The target is a HipA N-terminal subdomain 1 domain-containing protein from Bacillota, or possibly one domain of it. Its binding site combines one face of a helix with two neighboring loops.

Target sequence: MRIWAKAIKGGKIRKQFVYEKEGKVVYSQFFTYLSEICATLDVPTPVLLKTHIFNFAKFNHVNFLPRDFVESFPYDKLVLENIF

Starting design, a 75-residue minibinder: SAERARELLIAAHAIDAAFELKEVYLKEGEAAAERVLNAFVEELRNTGKYSEKFLREMRKMAREILEELMREEAQ

The predicted pose of the binder on its target:
């Protein structure tokens, strides 16, 4: 599996990373994926809700907005895209 | 919160199960998919981490997601 993570500001990719692991996405491990991605990008880990997991599973795409972060998040959004 | 974390885990496990169930349903039918769901739930029960209420809610959500996936497949 591969997840393309992007921190966006002003419509531009400011940080990005392709997270890779063998096998398919395991949704019970989604917080682990998110936490490792955010550590690599050097951004805070957002609060993960079930709607975020549903959106990623159903649409292969999920946005985390500044309101999803407890700490200050200096970008417009963090985007995770399933690129298989 | 602890309740939010619990709801998240129920949903995550239900999604994992529902996607596998869809593949089995399409290949082998409803009875085979139900047996796979039962096996998935038993695996979780054997970890000792989840209450019977958790497993009941997870199973219910997996079936609901499967129904939605099957409706989309028919379109």
């Amino acid at each position: 599996m591969r997840i393309w993570a992007k921190a966006i500001k002003g419509g531009k990719i400011r940080k990005q990373f392709v997270y890779e692991k063998e096998g398919k996405v395991v949704y019970s491990q989604f917080f682990t994926y998110l936490s490792e991605i955010c550590a690599t990008l050097d951004v805070p880990t957002p609060v993960l809700l079930k709607t975020h997991i549903f959106n990623f599973a159903k649409f292969n795409h999920v946005n985390f907005l500044p309101r999803d972060f407890v700490e200050s998040f200096p970008y417009d959004k963090l985007v995770l895209e399933n690129i298989f | 919160s602890a309740e939010r974390a619990r709801e998240l885990l129920i949903a995550a496990h239900a999604i994992d199960a529902a996607f596998e169930l869809k593949e089995v349903y399409l290949k082998e039918g409803e009875a085979a998919a139900e047996r796979v769901l039962n096996a998935f739930v038993e695996e979780l029960r054997n970890t000792g981490k989840y209450s019977e209420k958790f497993l009941r809610e997870m199973r219910k959500m997996a079936r609901e997601i499967l129904e939605e996936l099957m409706r989309e497949e028919a379109q």

The binder's first helix lies across the target's loops (V25 to S28, V47 to L49) and helix (K50 to K58), while its third helix reaches target F54 and K58. Each trial edits the parent, the best design so far. All structures and outcomes here are computed predictions about the interface, not measurements.

## Trial 1: positions 8 and 16

With L to A at position 8 and D to E at position 16, predicted affinity goes down. In the parent, binder L8 rests against target L48, L49, K50 and I53, while binder D16 hydrogen-bonds to the target loop at Y27 and S28. The variant has no reliable bound structure. Alanine offers less nonpolar surface and glutamate may overshoot the loop, so either edit could be responsible.

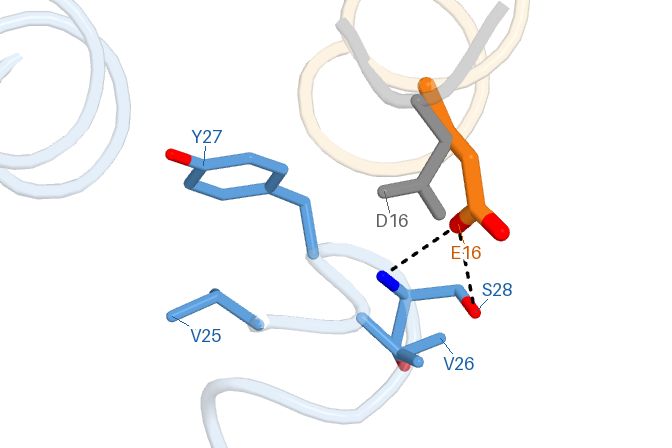
D to E at position 16, with the old side chain gray, the new one orange and target V25 to S28 blue. In every panel, a dashed line is a polar contact in that particular model; the text goes by what most predictions agree on, which may be fewer bonds.

## Trial 2: position 16

D to L at position 16 is predicted to reduce affinity sharply compared with the parent. The aspartate touches target V26 and Y27, and hydrogen-bonds to the backbone of Y27 and S28 and the side chain of S28. Leucine is similar in shape, but its side chain cannot make those bonds, which probably explains why the binder can no longer be placed with confidence.

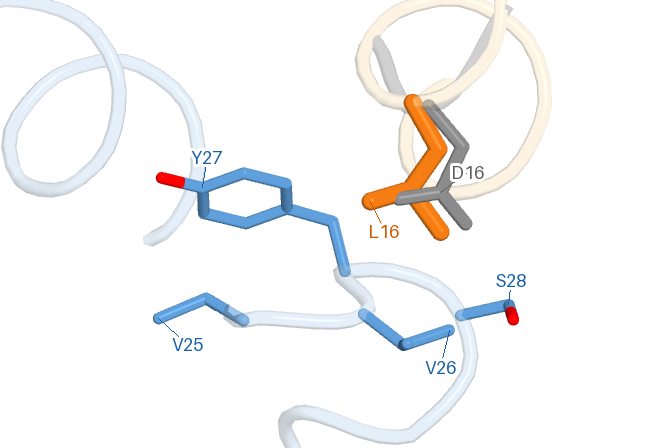
D to L at position 16, overlaid on the parent's pose beside target V25 to S28.

## Trial 3: position 12

Against the parent, A to G at position 12 raises predicted affinity greatly. Alanine presses on target S28, whereas glycine only grazes Y27 and S28. Elsewhere, binder I15 gains target A57 and binder I65 loses target F54. Dropping a methyl group may let this version of the helix settle more comfortably against the loop. The variant becomes the parent.

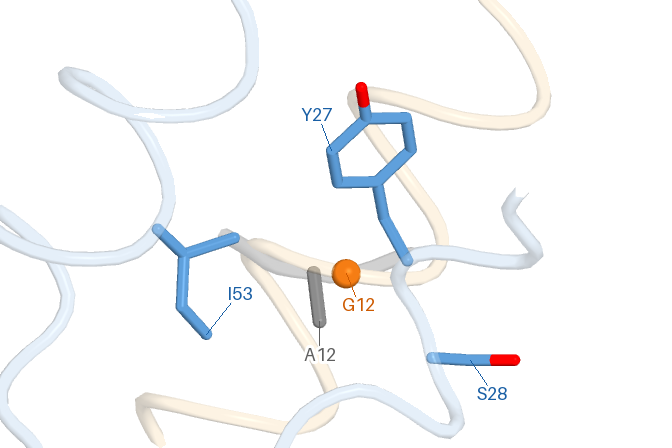
A to G at position 12, near target Y27, S28 and I53.

## Trial 4: position 15

With I to Y at position 15, modelled affinity falls steeply. Isoleucine sits in a largely nonpolar patch formed by target Y27, I53, F54 and A57. Tyrosine keeps all of these except I53. Its particular shape or polar hydroxyl may suit the patch poorly, though the contacts alone don't explain so large a drop.

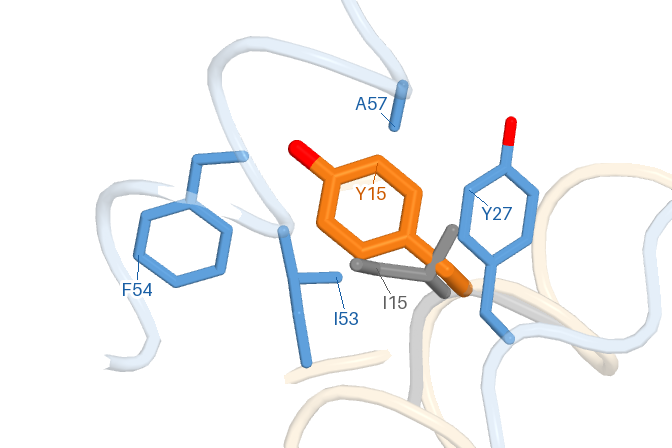
I to Y at position 15, among target Y27, I53, F54 and A57.

## Trial 5: positions 12 and 16

G to H at position 12 and D to I at position 16 are together predicted to reduce affinity severely. A ring replaces the glycine beside target Y27 and S28, and isoleucine cannot reproduce the aspartate's hydrogen bonds to that same loop. No dependable bound structure emerges, and the two effects cannot be separated.

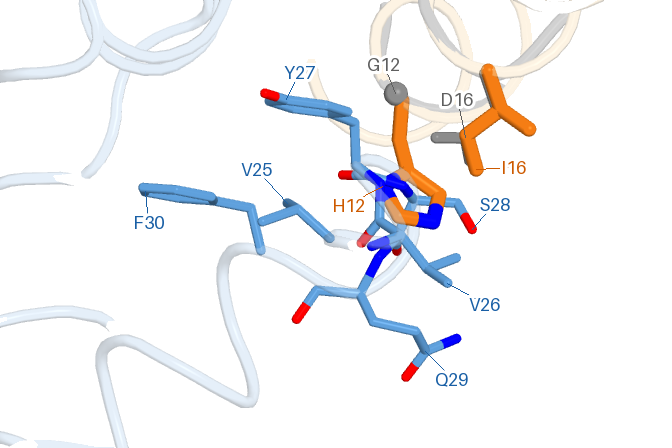
G to H at position 12 and D to I at position 16, overlaid on the parent's pose by target V25 to F30.

## Trial 6: positions 4 and 12

Relative to the parent, R to L at position 4 with G to Y at position 12 lowers computed affinity greatly. The parent's R4 leans on target V47, and its G12 skims the other loop. The variant's placement is uncertain. Tyrosine may crowd that loop, but losing the arginine could also contribute.

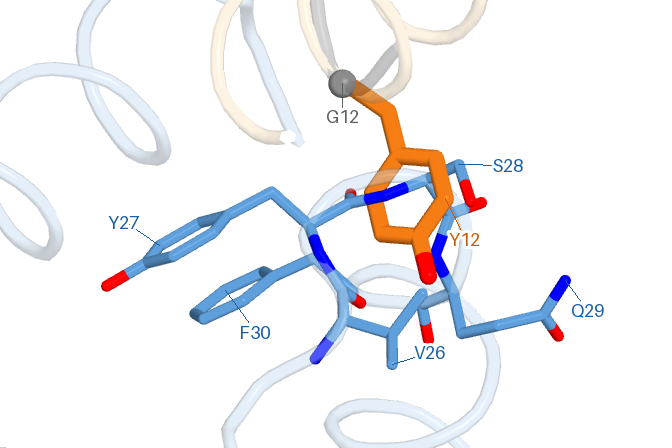
G to Y at position 12, overlaid on the parent's pose by target V26 to F30.

## Trial 7: position 12

Under G to Q at position 12, expected affinity drops a long way. Glycine's light contact with target Y27 and S28 gives way to a complex that cannot be modelled reliably. This edit comes alone, so it suggests that even a flexible, polar side chain is hard to accommodate here.

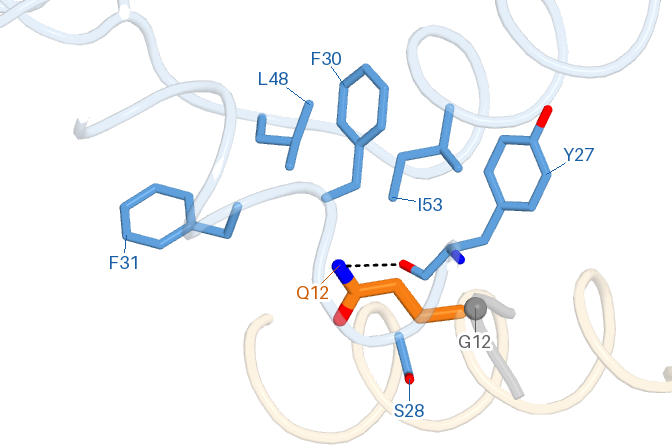
G to Q at position 12, with target Y27, S28, F30, F31, L48 and I53.

## Trial 8: positions 12 and 61

G to M at position 12 plus M to A at position 61 is predicted to reduce affinity. The new methionine does find room, against target Y27, S28 and I53. On the binder's third helix, position 61 loses its contact with target F54 while I65 regains one. Binder R4 also leaves target V47. The cost could come from bulk at 12, lost packing at 61, or both.

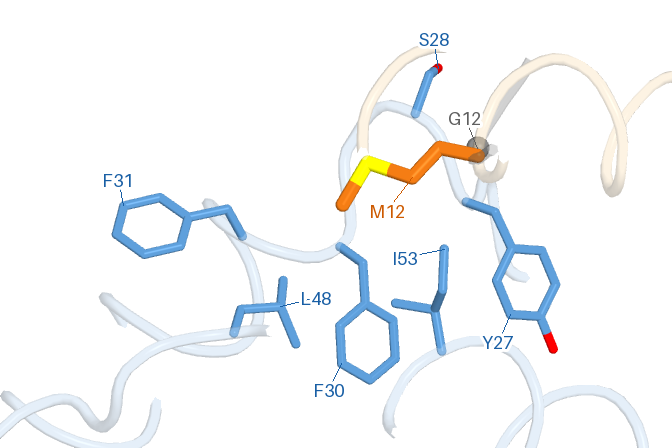
G to M at position 12, with target Y27, S28, F30, F31, L48 and I53.

## Trial 9: position 12

With the parent as the baseline, G to W at position 12 lowers predicted affinity sharply. The largest side chain goes where even glycine brushes target Y27 and S28, and no convincing binding arrangement results. Crowding is the likely cause.

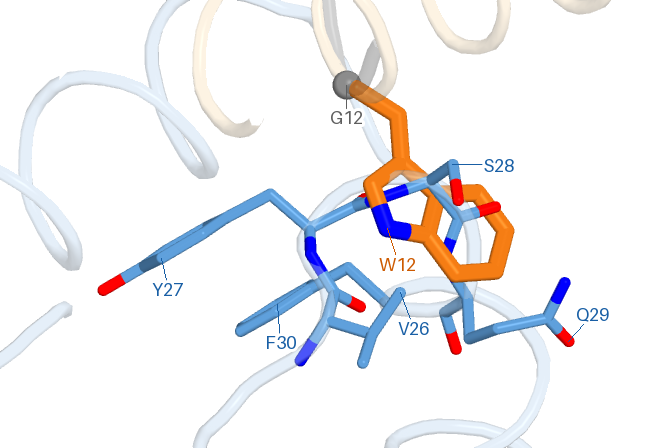
G to W at position 12, overlaid on the parent's pose by target V26 to F30.

## Trial 10: positions 4 and 16

With R to F at position 4 and D to I at position 16, modelled affinity plunges. The edits replace both the arginine lying on target V47 and the aspartate bonded to target Y27 and S28. The new contacts are unresolved. Losing the aspartate may be enough, as in trial 2, but phenylalanine's share is unknown.

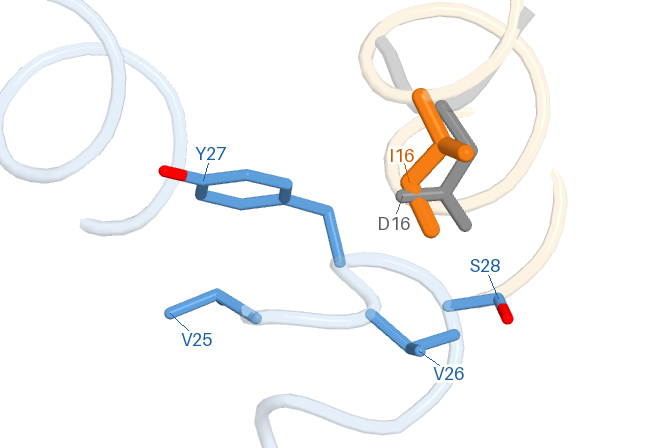
D to I at position 16, overlaid on the parent's pose beside target V25 to S28.

## Trial 11: position 8

L to V at position 8 is predicted to enhance affinity over the parent. Valine keeps leucine's contacts with target L48 and L49 but gives up K50 and I53, and binder R4 now reaches target L49 too. A shorter nonpolar side chain may let this end of the helix fit the loop better. The edit is carried forward.

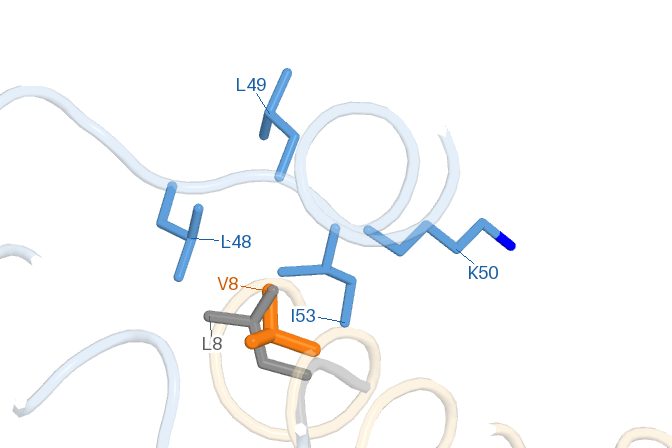
L to V at position 8, facing target L48, L49, K50 and I53.

## Trial 12: position 13

Against the new parent, H to L at position 13 keeps computed affinity near baseline. Both side chains rest on target S28, so this contact does not seem to need histidine's polar ring. The parent keeps H13.

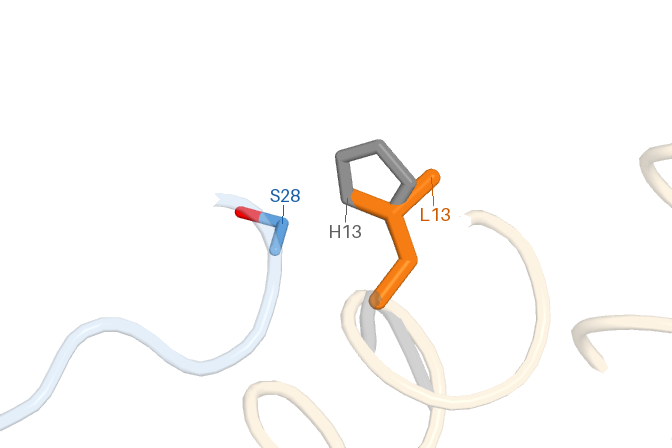
H to L at position 13, next to target S28.

## Trial 13: position 7

Under E to D at position 7, predicted affinity holds steady. Both acids only just reach target K50. Shortening a peripheral side chain while keeping its charge probably changes little, and the parent stays as it is.

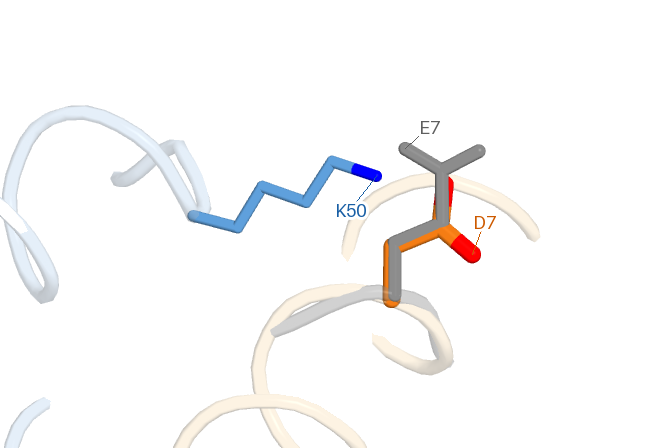
E to D at position 7, near target K50.

## Trial 14: position 19

F to P at position 19 is predicted to roughly preserve affinity. Phenylalanine lies against target Y27 and A57, while proline makes no lasting contact, and binder I65 picks up target F54. Proline usually disrupts helices, so the tolerance is surprising, though the added contact may compensate. The edit is not kept.

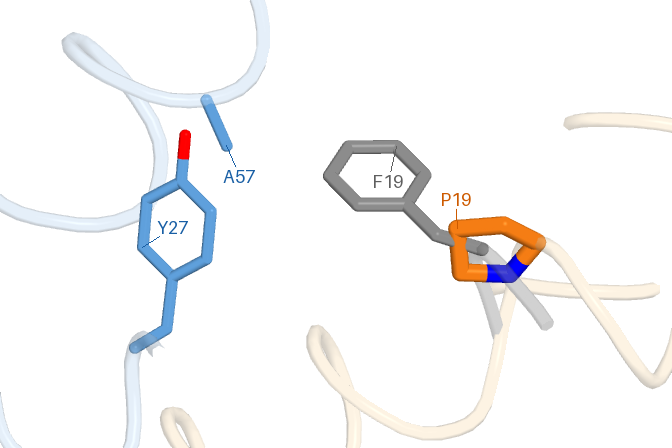
F to P at position 19, with target Y27 and A57.

## Trial 15: positions 15 and 36

Relative to the parent, I to W at position 15 with V to G at position 36 raises modelled affinity. Tryptophan keeps target Y27, F54 and A57 and trades I53 for K58. Binder I65 gains target F54, while binder E68 and E72 lose their salt bridges to target K58. Position 36, on the binder's second helix, has no stable target contact before or after.

Tryptophan's broad ring may cover the patch better, and its acceptance argues that size alone was not tyrosine's problem. Still, glycine could act through the binder's fold, so neither edit gets sole credit. Both enter the parent.

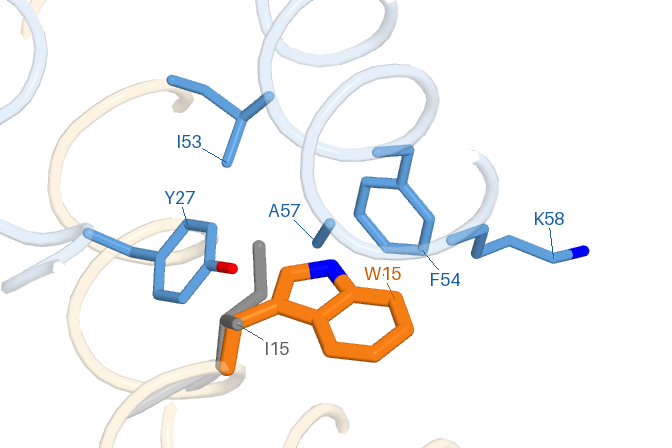
I to W at position 15, among target Y27, I53, F54, A57 and K58.

## Trial 16: positions 9 and 19

With L to V at position 9 and F to Y at position 19, expected affinity stays about level. Position 9 loses a faint contact with target S28. Tyrosine still lies on target Y27 and A57 and adds a hydrogen bond to the A57 backbone, while binder R4 loses target V47. These changes may cancel or simply be small. Neither edit is kept.

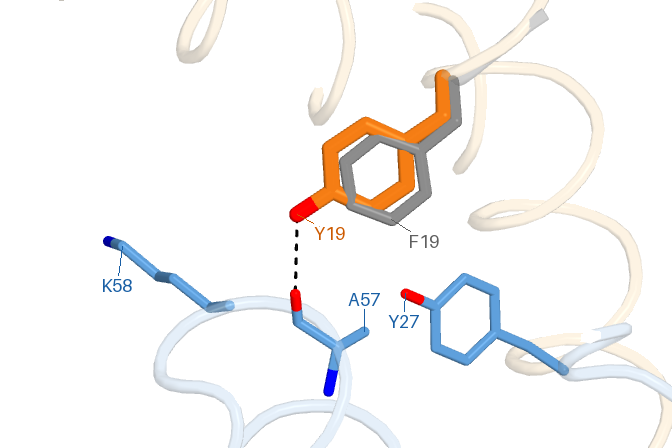
F to Y at position 19, near target Y27, A57 and K58.

## Trial 17: position 12

G to A at position 12 is predicted to leave affinity close to the parent's. Glycine now lightly touches target Y27, S28 and I53. Alanine sits against Y27, and binder A11 loses target I53. This reverses trial 3 without undoing its large gain, so the intervening edits may have made room for a methyl group. The parent retains glycine.

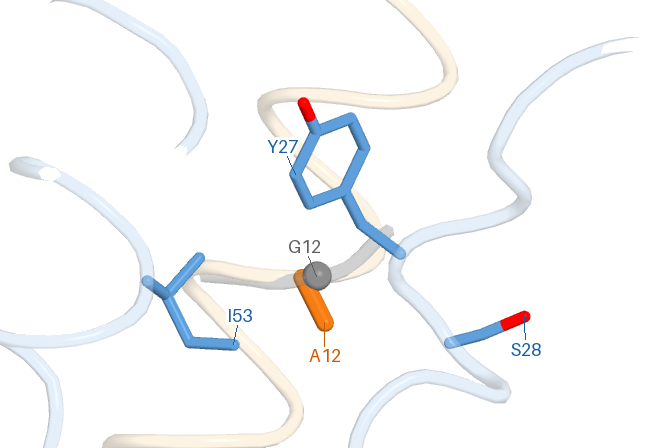
G to A at position 12, near target Y27, S28 and I53.

## Trial 18: position 19

Compared with the parent, F to L at position 19 keeps predicted affinity at about baseline. Leucine holds on to target Y27 but not A57, another sign that an aromatic ring is optional here. The parent is unchanged.

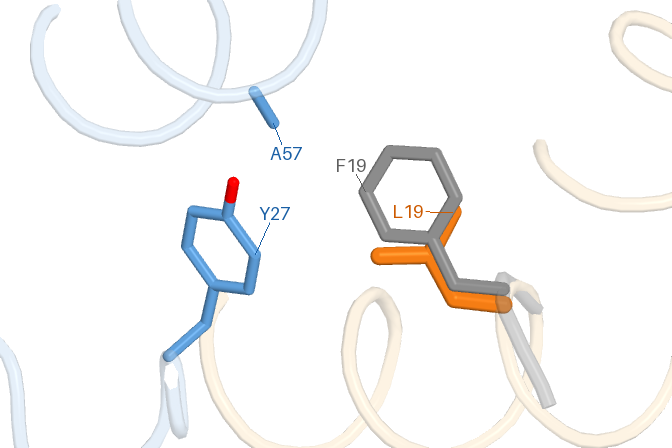
F to L at position 19, with target Y27 and A57.

## Trial 19: position 4

Under R to H at position 4, computed affinity holds about steady. Arginine spans target V47 and L49, while histidine meets only L49, suggesting that the V47 contact adds little. The edit is not carried forward.

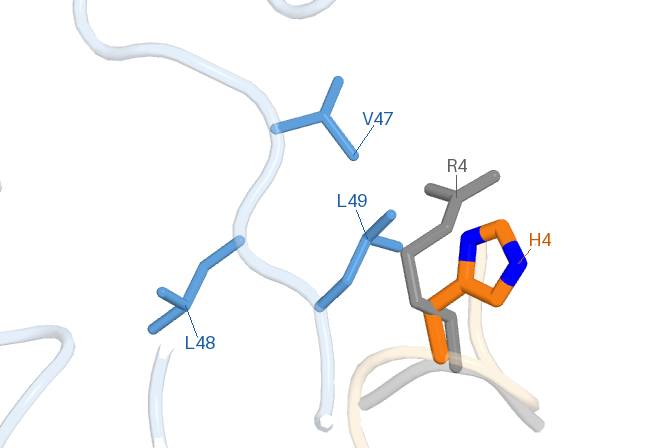
R to H at position 4, beside target V47, L48 and L49.

## What this target wants

The best design overall: SAERAREVLIAGHAWDAAFELKEVYLKEGEAAAERGLNAFVEELRNTGKYSEKFLREMRKMAREILEELMREEAQ

It carries L to V at position 8, A to G at position 12, I to W at position 15 and V to G at position 36, and its predicted affinity is far above the starting design's.

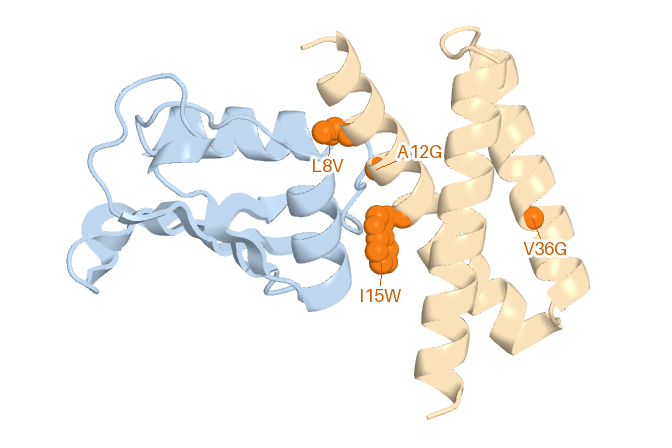
The whole final complex, with the target pale blue, the binder pale orange and side chains that differ from the start as orange spheres.

The predictions favor a helix that fits closely against the target's V26 to S28 loop. Binder D16 supplies the hydrogen bonds there, and every variant replacing it fares worse, although only leucine is tested alone. Binder position 12 should stay small: glycine, or alanine in the later background. Every variant with something larger loses ground.

Around that anchor, the predictions favor nonpolar packing. Valine at binder position 8 suits target L48, L49 and I53, and binder A11 sits against target K50, I53 and F54. Tryptophan at binder position 15, tested only alongside G36, covers target Y27, F54, A57 and K58, with binder M61 and I65 also meeting F54. The best design does without salt bridges to target K58.

Binder positions 4, 7, 13 and 19 each tolerate the single edits tried. The changes to avoid, by these predictions, are bulk at position 12, tyrosine at position 15 and loss of the aspartate at position 16.